# Fitting a minibinder to an IPT/TIG domain protein

A phenylalanine in one of the target's loops is the landmark of this site, with side chains from all four helices of an 89-residue minibinder gathered around it. The target is an IPT/TIG domain-containing protein from Gloeobacter kilaueensis, possibly just one domain of it. All structures and changes in binding here come from computation, not experiment.

Target sequence: MTMAVTGVAAIITSGNAFAYSVTSCTPPPPEIPLNPGATITVAGSGLSQTAQVVFNAPFPVGGGLAPFQIVNDSKLIITVPQLSGGAYRIFLSNNKPFGQGYATAQCEGYYQVASPPPGP

Starting binder: SFEKEAKKAKKEMKKILKKISKEKKKAAKNSKNKKKAERHVSNIFSDEEQVLIFLLLRKLDKGEISKEELKEAKKLYKKAKKLLKLLKQ

Predicted structure:
Amino acid sequence: MTMAVTGVAAIITSGNAFAYSVTSCTPPPPEIPLNPGATITVAGSGLSQTAQVVFNAPFPVGGGLAPFQIVNDSKLIITVPQLSGGAYRIFLSNNKPFGQGYATAQCEGYYQVASPPPGP
Amino acid sequence: SFEKEAKKAKKEMKKILKKISKEKKKAAKNSKNKKKAERHVSNIFSDEEQVLIFLLLRKLDKGEISKEELKEAKKLYKKAKKLLKLLKQ
């Protein structure tokens, strides 16, 4: 009697399923490519957990990490990094271990990033 | 050792991704083949898995990968081998 109840996990309605998400990114993908240093404001939930922001190029090229500022759990500001010019998907991931709450979220659409000017 | 195992995984993953990139470039010369290649990529790898490969490679480069992360990298390597076979057919 006593131990059988503990074998049925309580329904966890904590925010784990809803803890890490993006609801919007502002601006949405503009028609003009973004320059490095431009900012994108992310609205969502669980964003205080954010461990990295990735501008993802078409597979398998990879991408680049972007600087970001956690404003609060629902707001984060991305700084567009210096990248090869092109179209990127923007992904965020949390700080949870893989298999133990690791999650990703993304901005909708492809963001065009302008090529840096040729160096001196 | 774990260090040797991680170094091997790093070399193998970089090599397979380079081969995939080469095959995708060949496919891109023809719009039909380009769409087919992109479909293979999306069928094999979710968007999240594509990002995870990028992040795990960075951890491998820095020697900061955990055992669980190396295990996941090996799973993704198997999927990359499957993708390469599809791209070469």

That phenylalanine is target F59, and binder L17, I20, V41, F45, Q50, I53 and L83 form its pocket. The binder's third helix also lies across the target's strands, with V51, F54 and L55 around target V54 and D47 paired with target R89. Binder L52 and E72 meet another loop at target F98.

Each design mutates the baseline, meaning the best binder so far.

## The R89 edge and the F59 loop

The first design combines F45H and D47N, and the result is a large predicted loss. In the baseline, F45 sits in a binder loop against target F59, while D47 forms a salt bridge with target R89. The mutant cannot be placed reliably, so a more polar pocket and the missing charge are both only suspects.

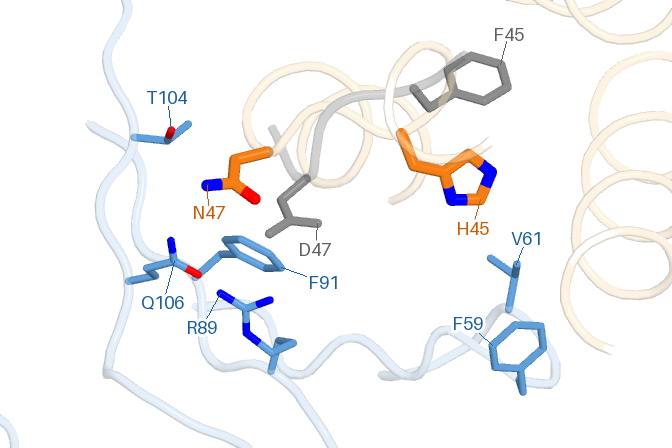
F45H and D47N near target F59, R89 and F91, with old side chains in gray, new ones in orange and target residues in blue. The close-ups each come from a single predicted structure, whose polar contacts are dashed; the discussion ignores those that don't recur across predictions.

Pairing D47N with E48H scores below the baseline. Binder N47 still rests against target F91, but its salt bridge to target R89 becomes a hydrogen bond. H48 preserves the glutamate's hydrogen bond to target T104. Losing the charge pair is a plausible cost, though both mutations remove an acid and neither is tested alone.

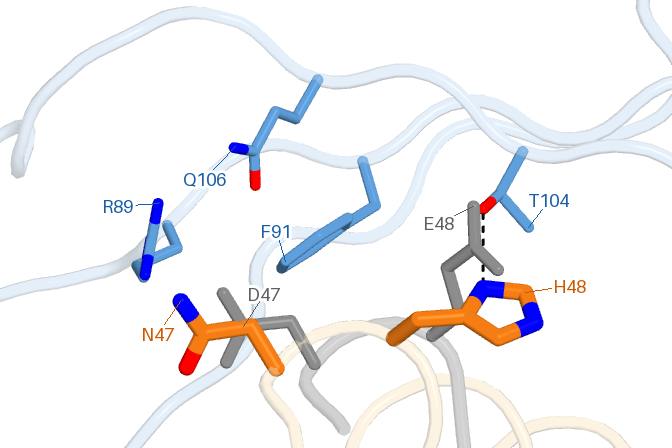
D47N and E48H beside target R89, F91 and T104.

In the first helix, I20Y with K24R brings a predicted loss. Binder I20 fits against target F59 and P60, whereas the larger tyrosine only grazes target P58. R24 also lies against that proline, giving up the lysine's hydrogen bond to the target F59 backbone. Binder V41 and F45 lose touch with the ring too, which suggests that the wider pocket is disturbed.

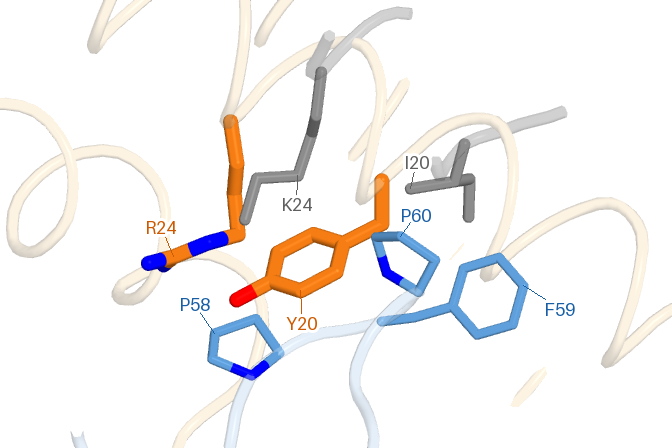
I20Y and K24R at target P58, F59 and P60.

I20W plus E48L scores far below the baseline. The original isoleucine touches target F59 and P60, and the glutamate hydrogen-bonds to target T104. No dependable complex emerges for the mutant. Tryptophan may crowd the loop, and a leucine side chain cannot make that hydrogen bond.

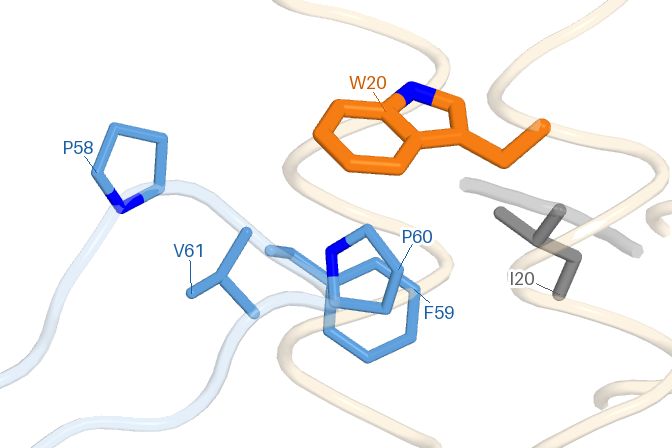
I20W, overlaid on the baseline pose, with target P58, F59, P60 and V61.

## The strand face and its flanking loops

S21E and F54L together give a predicted loss. The ring of binder F54 spreads over target V54, G62, G63, G64 and L65, while leucine reaches only the valine. Glycines leave backbone accessible to a flat ring, so the reduced coverage may be the problem. In the first helix, E21 makes fuller contact with target P60 than serine does, without rescuing the pair.

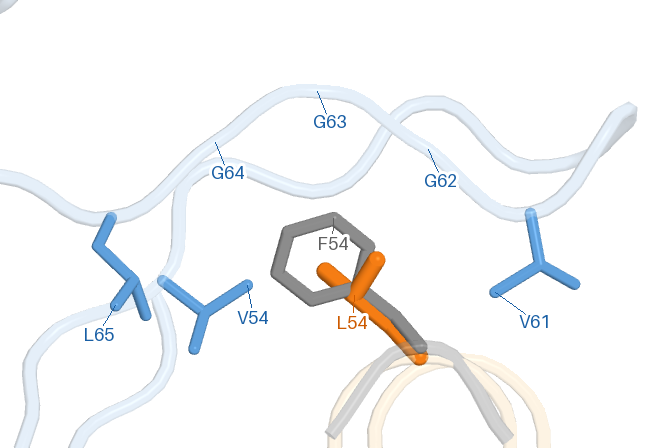
F54L with target V54 and the stretch from V61 to L65.

The design with D47E and E68D scores above the baseline. One methylene longer than aspartate, E47 keeps the salt bridge to target R89 and the contact with target F91, and adds a hydrogen bond to target Y110. In the fourth helix, D68 just brushes target F98, where E68 has no lasting contact. The extra reach at 47 seems the likelier cause, although the two are not separated. Both mutations enter the baseline.

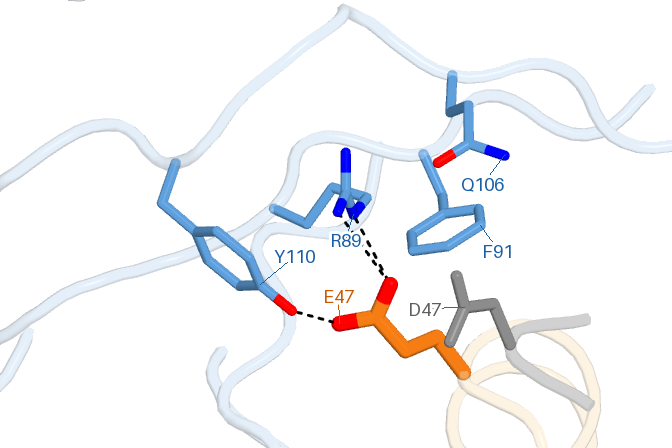
D47E among target R89, F91, Q106 and Y110.

Combining F45I with L52E produces a large predicted loss. Binder F45 lines the pocket for target F59, and L52 lies against target F98 and Y102. The mutant's position is uncertain, but removing a ring from one hydrophobic patch and putting a charge into another could each be costly.

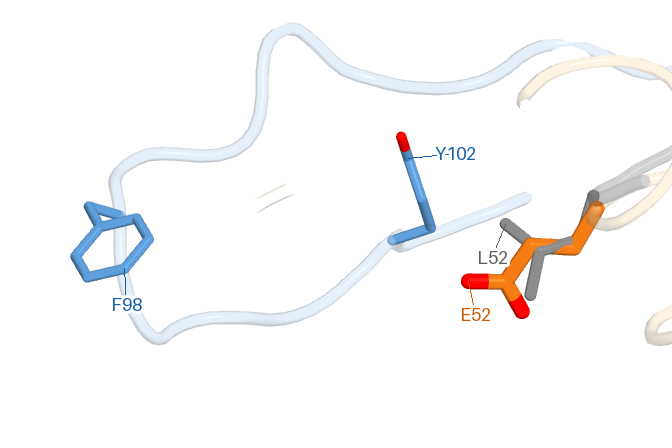
L52E next to target F98 and Y102.

E48Q with E72L lands far below the baseline. Binder E48 now rests on target F91, whereas glutamine only skims target T104. Leucine at 72 fails to keep the glutamate's contact with target F98, and binder V51 comes away from target V54. A more hydrophobic side chain near an aromatic ring does not necessarily pack against it.

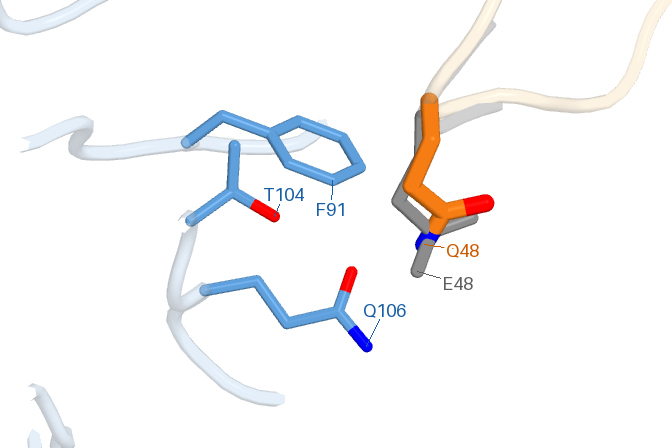
E48Q alongside target F91, T104 and Q106.

V41I and F45W, in the second helix and the loop after it, yield a predicted loss. Both larger residues still touch target F59, but binder L83 no longer does. One reading is that the pocket is already full, so added bulk displaces another part of its wall.

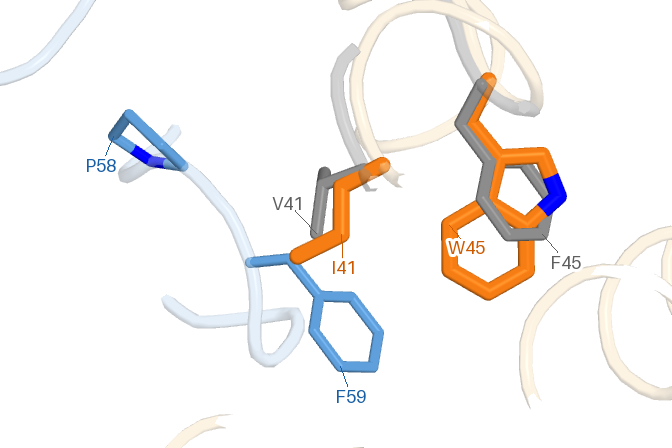
V41I and F45W near target P58 and F59.

With K24M and L55A, the design scores far below the baseline. Methionine lies against target P60 but cannot replace the lysine's hydrogen bond to the target F59 backbone. Binder L55 covers target Q52 and V54, while alanine hardly reaches target Q52 and Y102. The bond from binder E47 to target Y110 also disappears, so the cost may be spread across the interface.

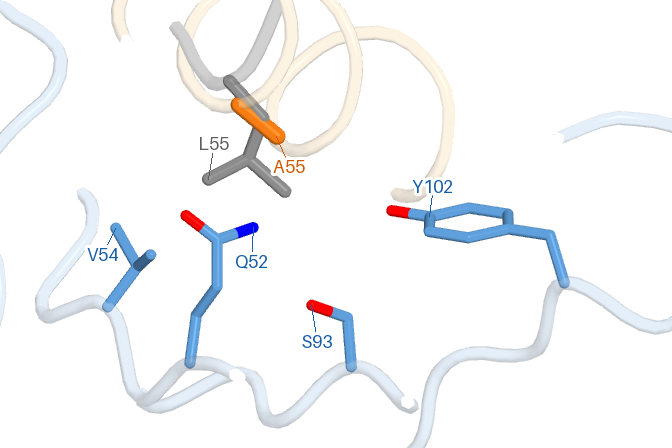
L55A with target Q52, V54, S93 and Y102.

E47N alongside L55T leads to a large predicted loss. N47 keeps contact with target F91 but loses target R89 and Y110. T55 trades the leucine's packing on target V54 for hydrogen bonds to target Q52 and Y102. The binder shifts, and its V51 leaves target V54 and N56. The new polar contacts, including those from binder R58, apparently do not make up for the lost salt bridge and packing.

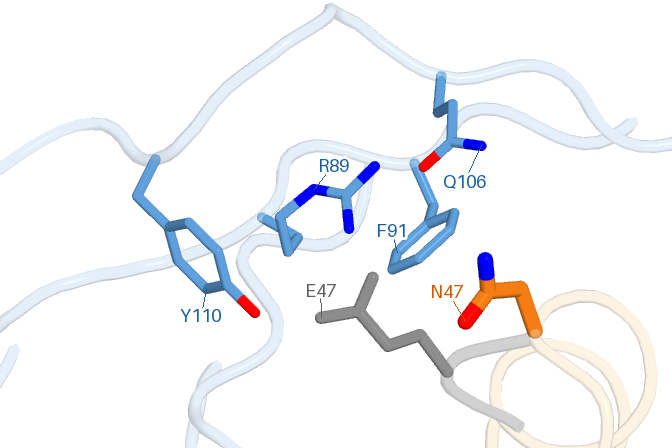
E47N beside target R89, F91 and Y110.

## The third helix and its neighbors

The pair V51D and F54Y scores far below the baseline. Binder V51 sits centrally on target V54, N56 and F91, with binder F54 a helical turn away. There is no trustworthy mutant pose to inspect. Burying an aspartate is probably expensive, but the tyrosine hydroxyl could contribute too.

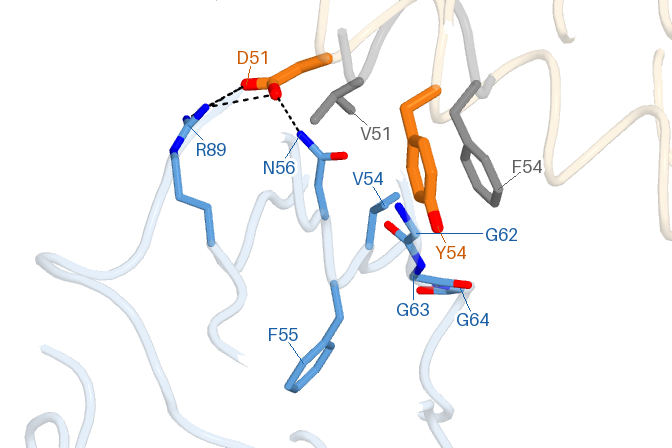
V51D and F54Y near target V54, N56 and G62 to G64.

For E48A with L52W, the predicted loss is large. The original residues touch target F91 and the target F98/Y102 pair, respectively, and the mutant has no well-defined placement. Tryptophan may be too bulky for the leucine's space, or trimming the glutamate may remove useful support.

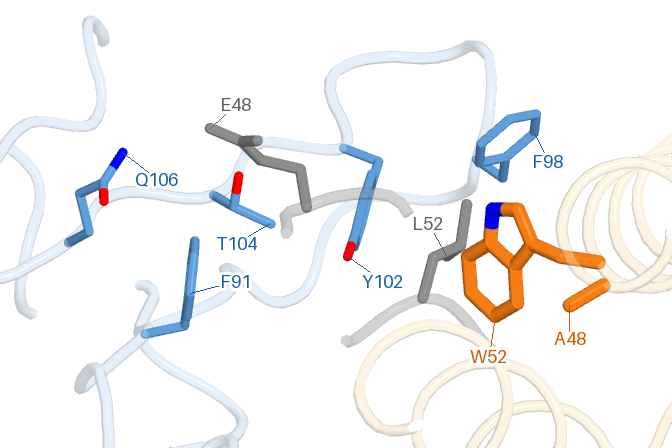
E48A and L52W, superimposed on the baseline pose, with target F91, F98 and Y102.

E47Y and Q50F put the design far below the baseline. Tyrosine removes the charge that pairs with target R89, and phenylalanine replaces a polar residue lying against target F59. The new arrangement is too uncertain for contacts to tell which change matters more.

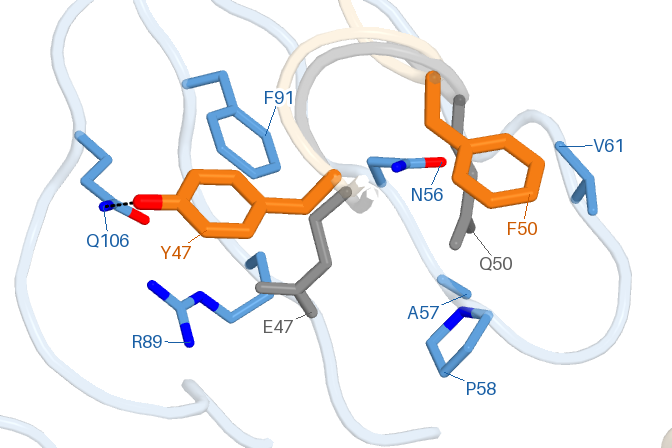
E47Y and Q50F among target N56, P58, R89 and F91.

V41I, this time with F54H, gives a large predicted loss. I41 still meets target F59. The histidine leaves the phenylalanine's patch on target V54, G64 and L65 for target V61 and G62, and hydrogen-bonds to the target P60 backbone. Binder I20 and V51 also lose contacts. As with F54L, the result suggests that this patch suits a broad, nonpolar ring.

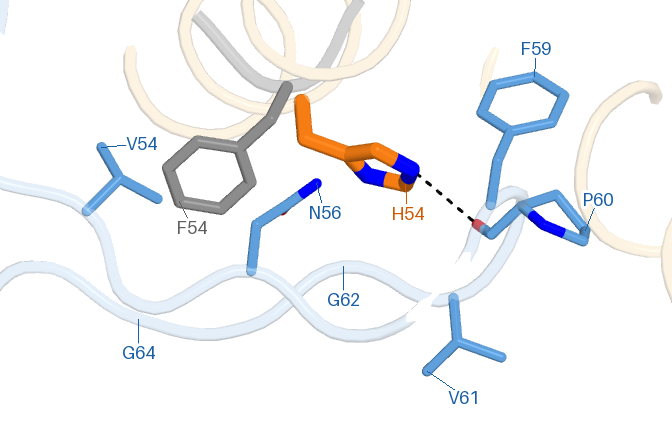
F54H with target V54, P60, V61, G62 and G64.

## Around target F59, V54 and F98

L17K with S21A, both in the first helix, gives a predicted gain. Lysine touches target F59 as leucine does, presumably through its hydrocarbon stem, and alanine grazes target P60 just as serine does. The contacts do not explain the gain, although alanine's preference for helices might help. Both mutations join D47E and E68D in the baseline.

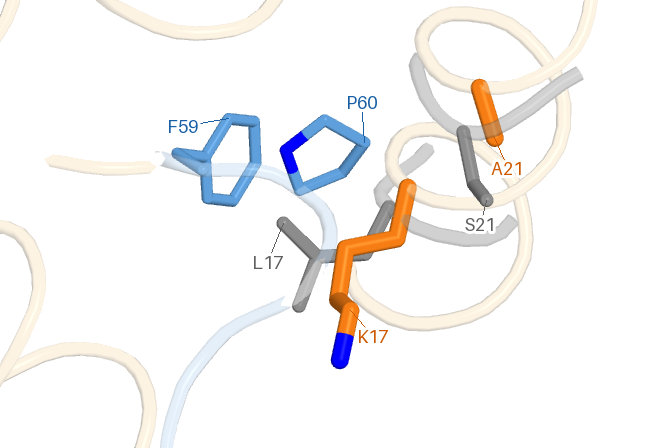
L17K and S21A beside target F59 and P60.

A design carrying V41I and V51I scores far below the baseline. The first valine touches target F59, and the second touches target V54, N56 and F91. Each grows by just one carbon, yet no convincing complex results. Tight space at 51 is one possibility, but every design containing V41I loses ground, so that mutation cannot be cleared.

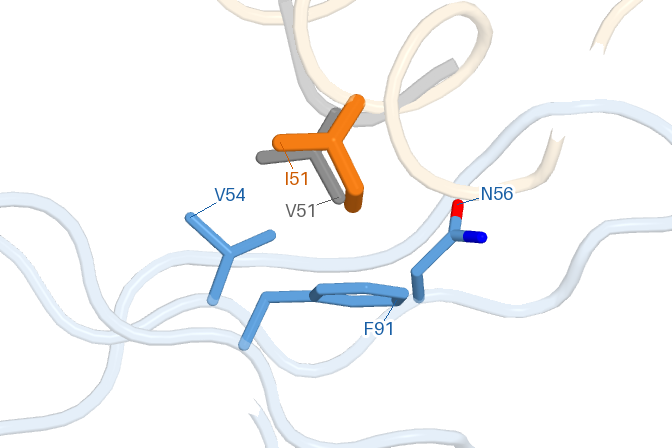
V51I near target V54, N56 and F91.

L52E combined with L57G results in a large predicted loss. E52 retains the leucine's contact with target F98 but loses target Y102. Position 57 has no persistent target contact before or after, yet binder K17, I20 and K24 all let go of target F59. Glycine may loosen the helical bundle, though L52E also fares badly in the design without it.

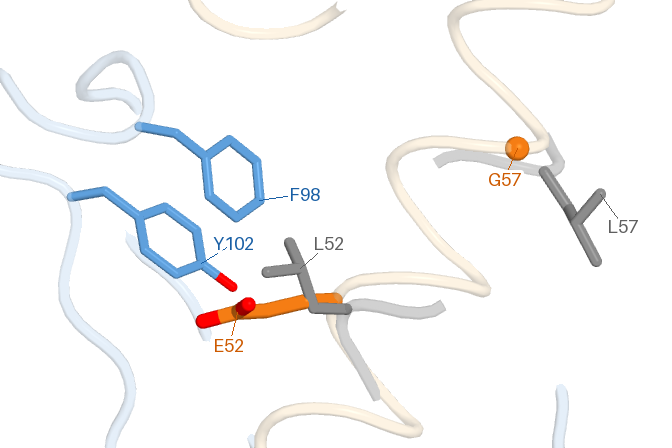
L52E and L57G with target F98 and Y102.

## The whole interface

The best design carries L17K, S21A, D47E and E68D. It shows a large predicted gain over the starting binder, and its interface is modelled with confidence.

Final sequence: SFEKEAKKAKKEMKKIKKKIAKEKKKAAKNSKNKKKAERHVSNIFSEEEQVLIFLLLRKLDKGEISKDELKEAKKLYKKAKKLLKLLKQ

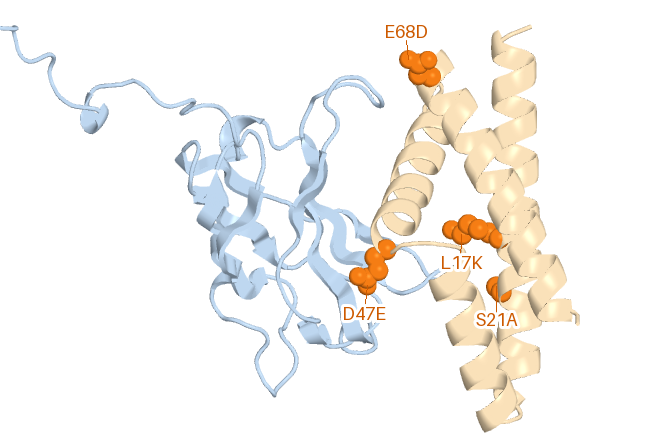
The final complex, with the target in pale blue, the binder in pale orange and side chains that differ from the start as orange spheres.

The predictions favor a snug pocket for target F59, built from binder K17, I20, V41, F45, Q50, I53 and L83, with K24 and Q50 hydrogen-bonding to its backbone and alanine nearby at 21. At binder position 47 they favor an acid, preferably a glutamate that can reach both target R89 and Y110. Along the rest of the third helix they favor nonpolar side chains of particular sizes: valine at 51 over the strands, leucine at 52 against target F98 and Y102, phenylalanine at 54 beside the target's glycines, and leucine at 55 by target Q52.

Because the mutations come in pairs, these individual preferences remain inferences. Taken together, the predictions argue against enlarging the pocket residues, neutralizing position 47, replacing binder K24 or E48, and putting charged or polar groups on the third helix's hydrophobic face, even where they offer new hydrogen bonds.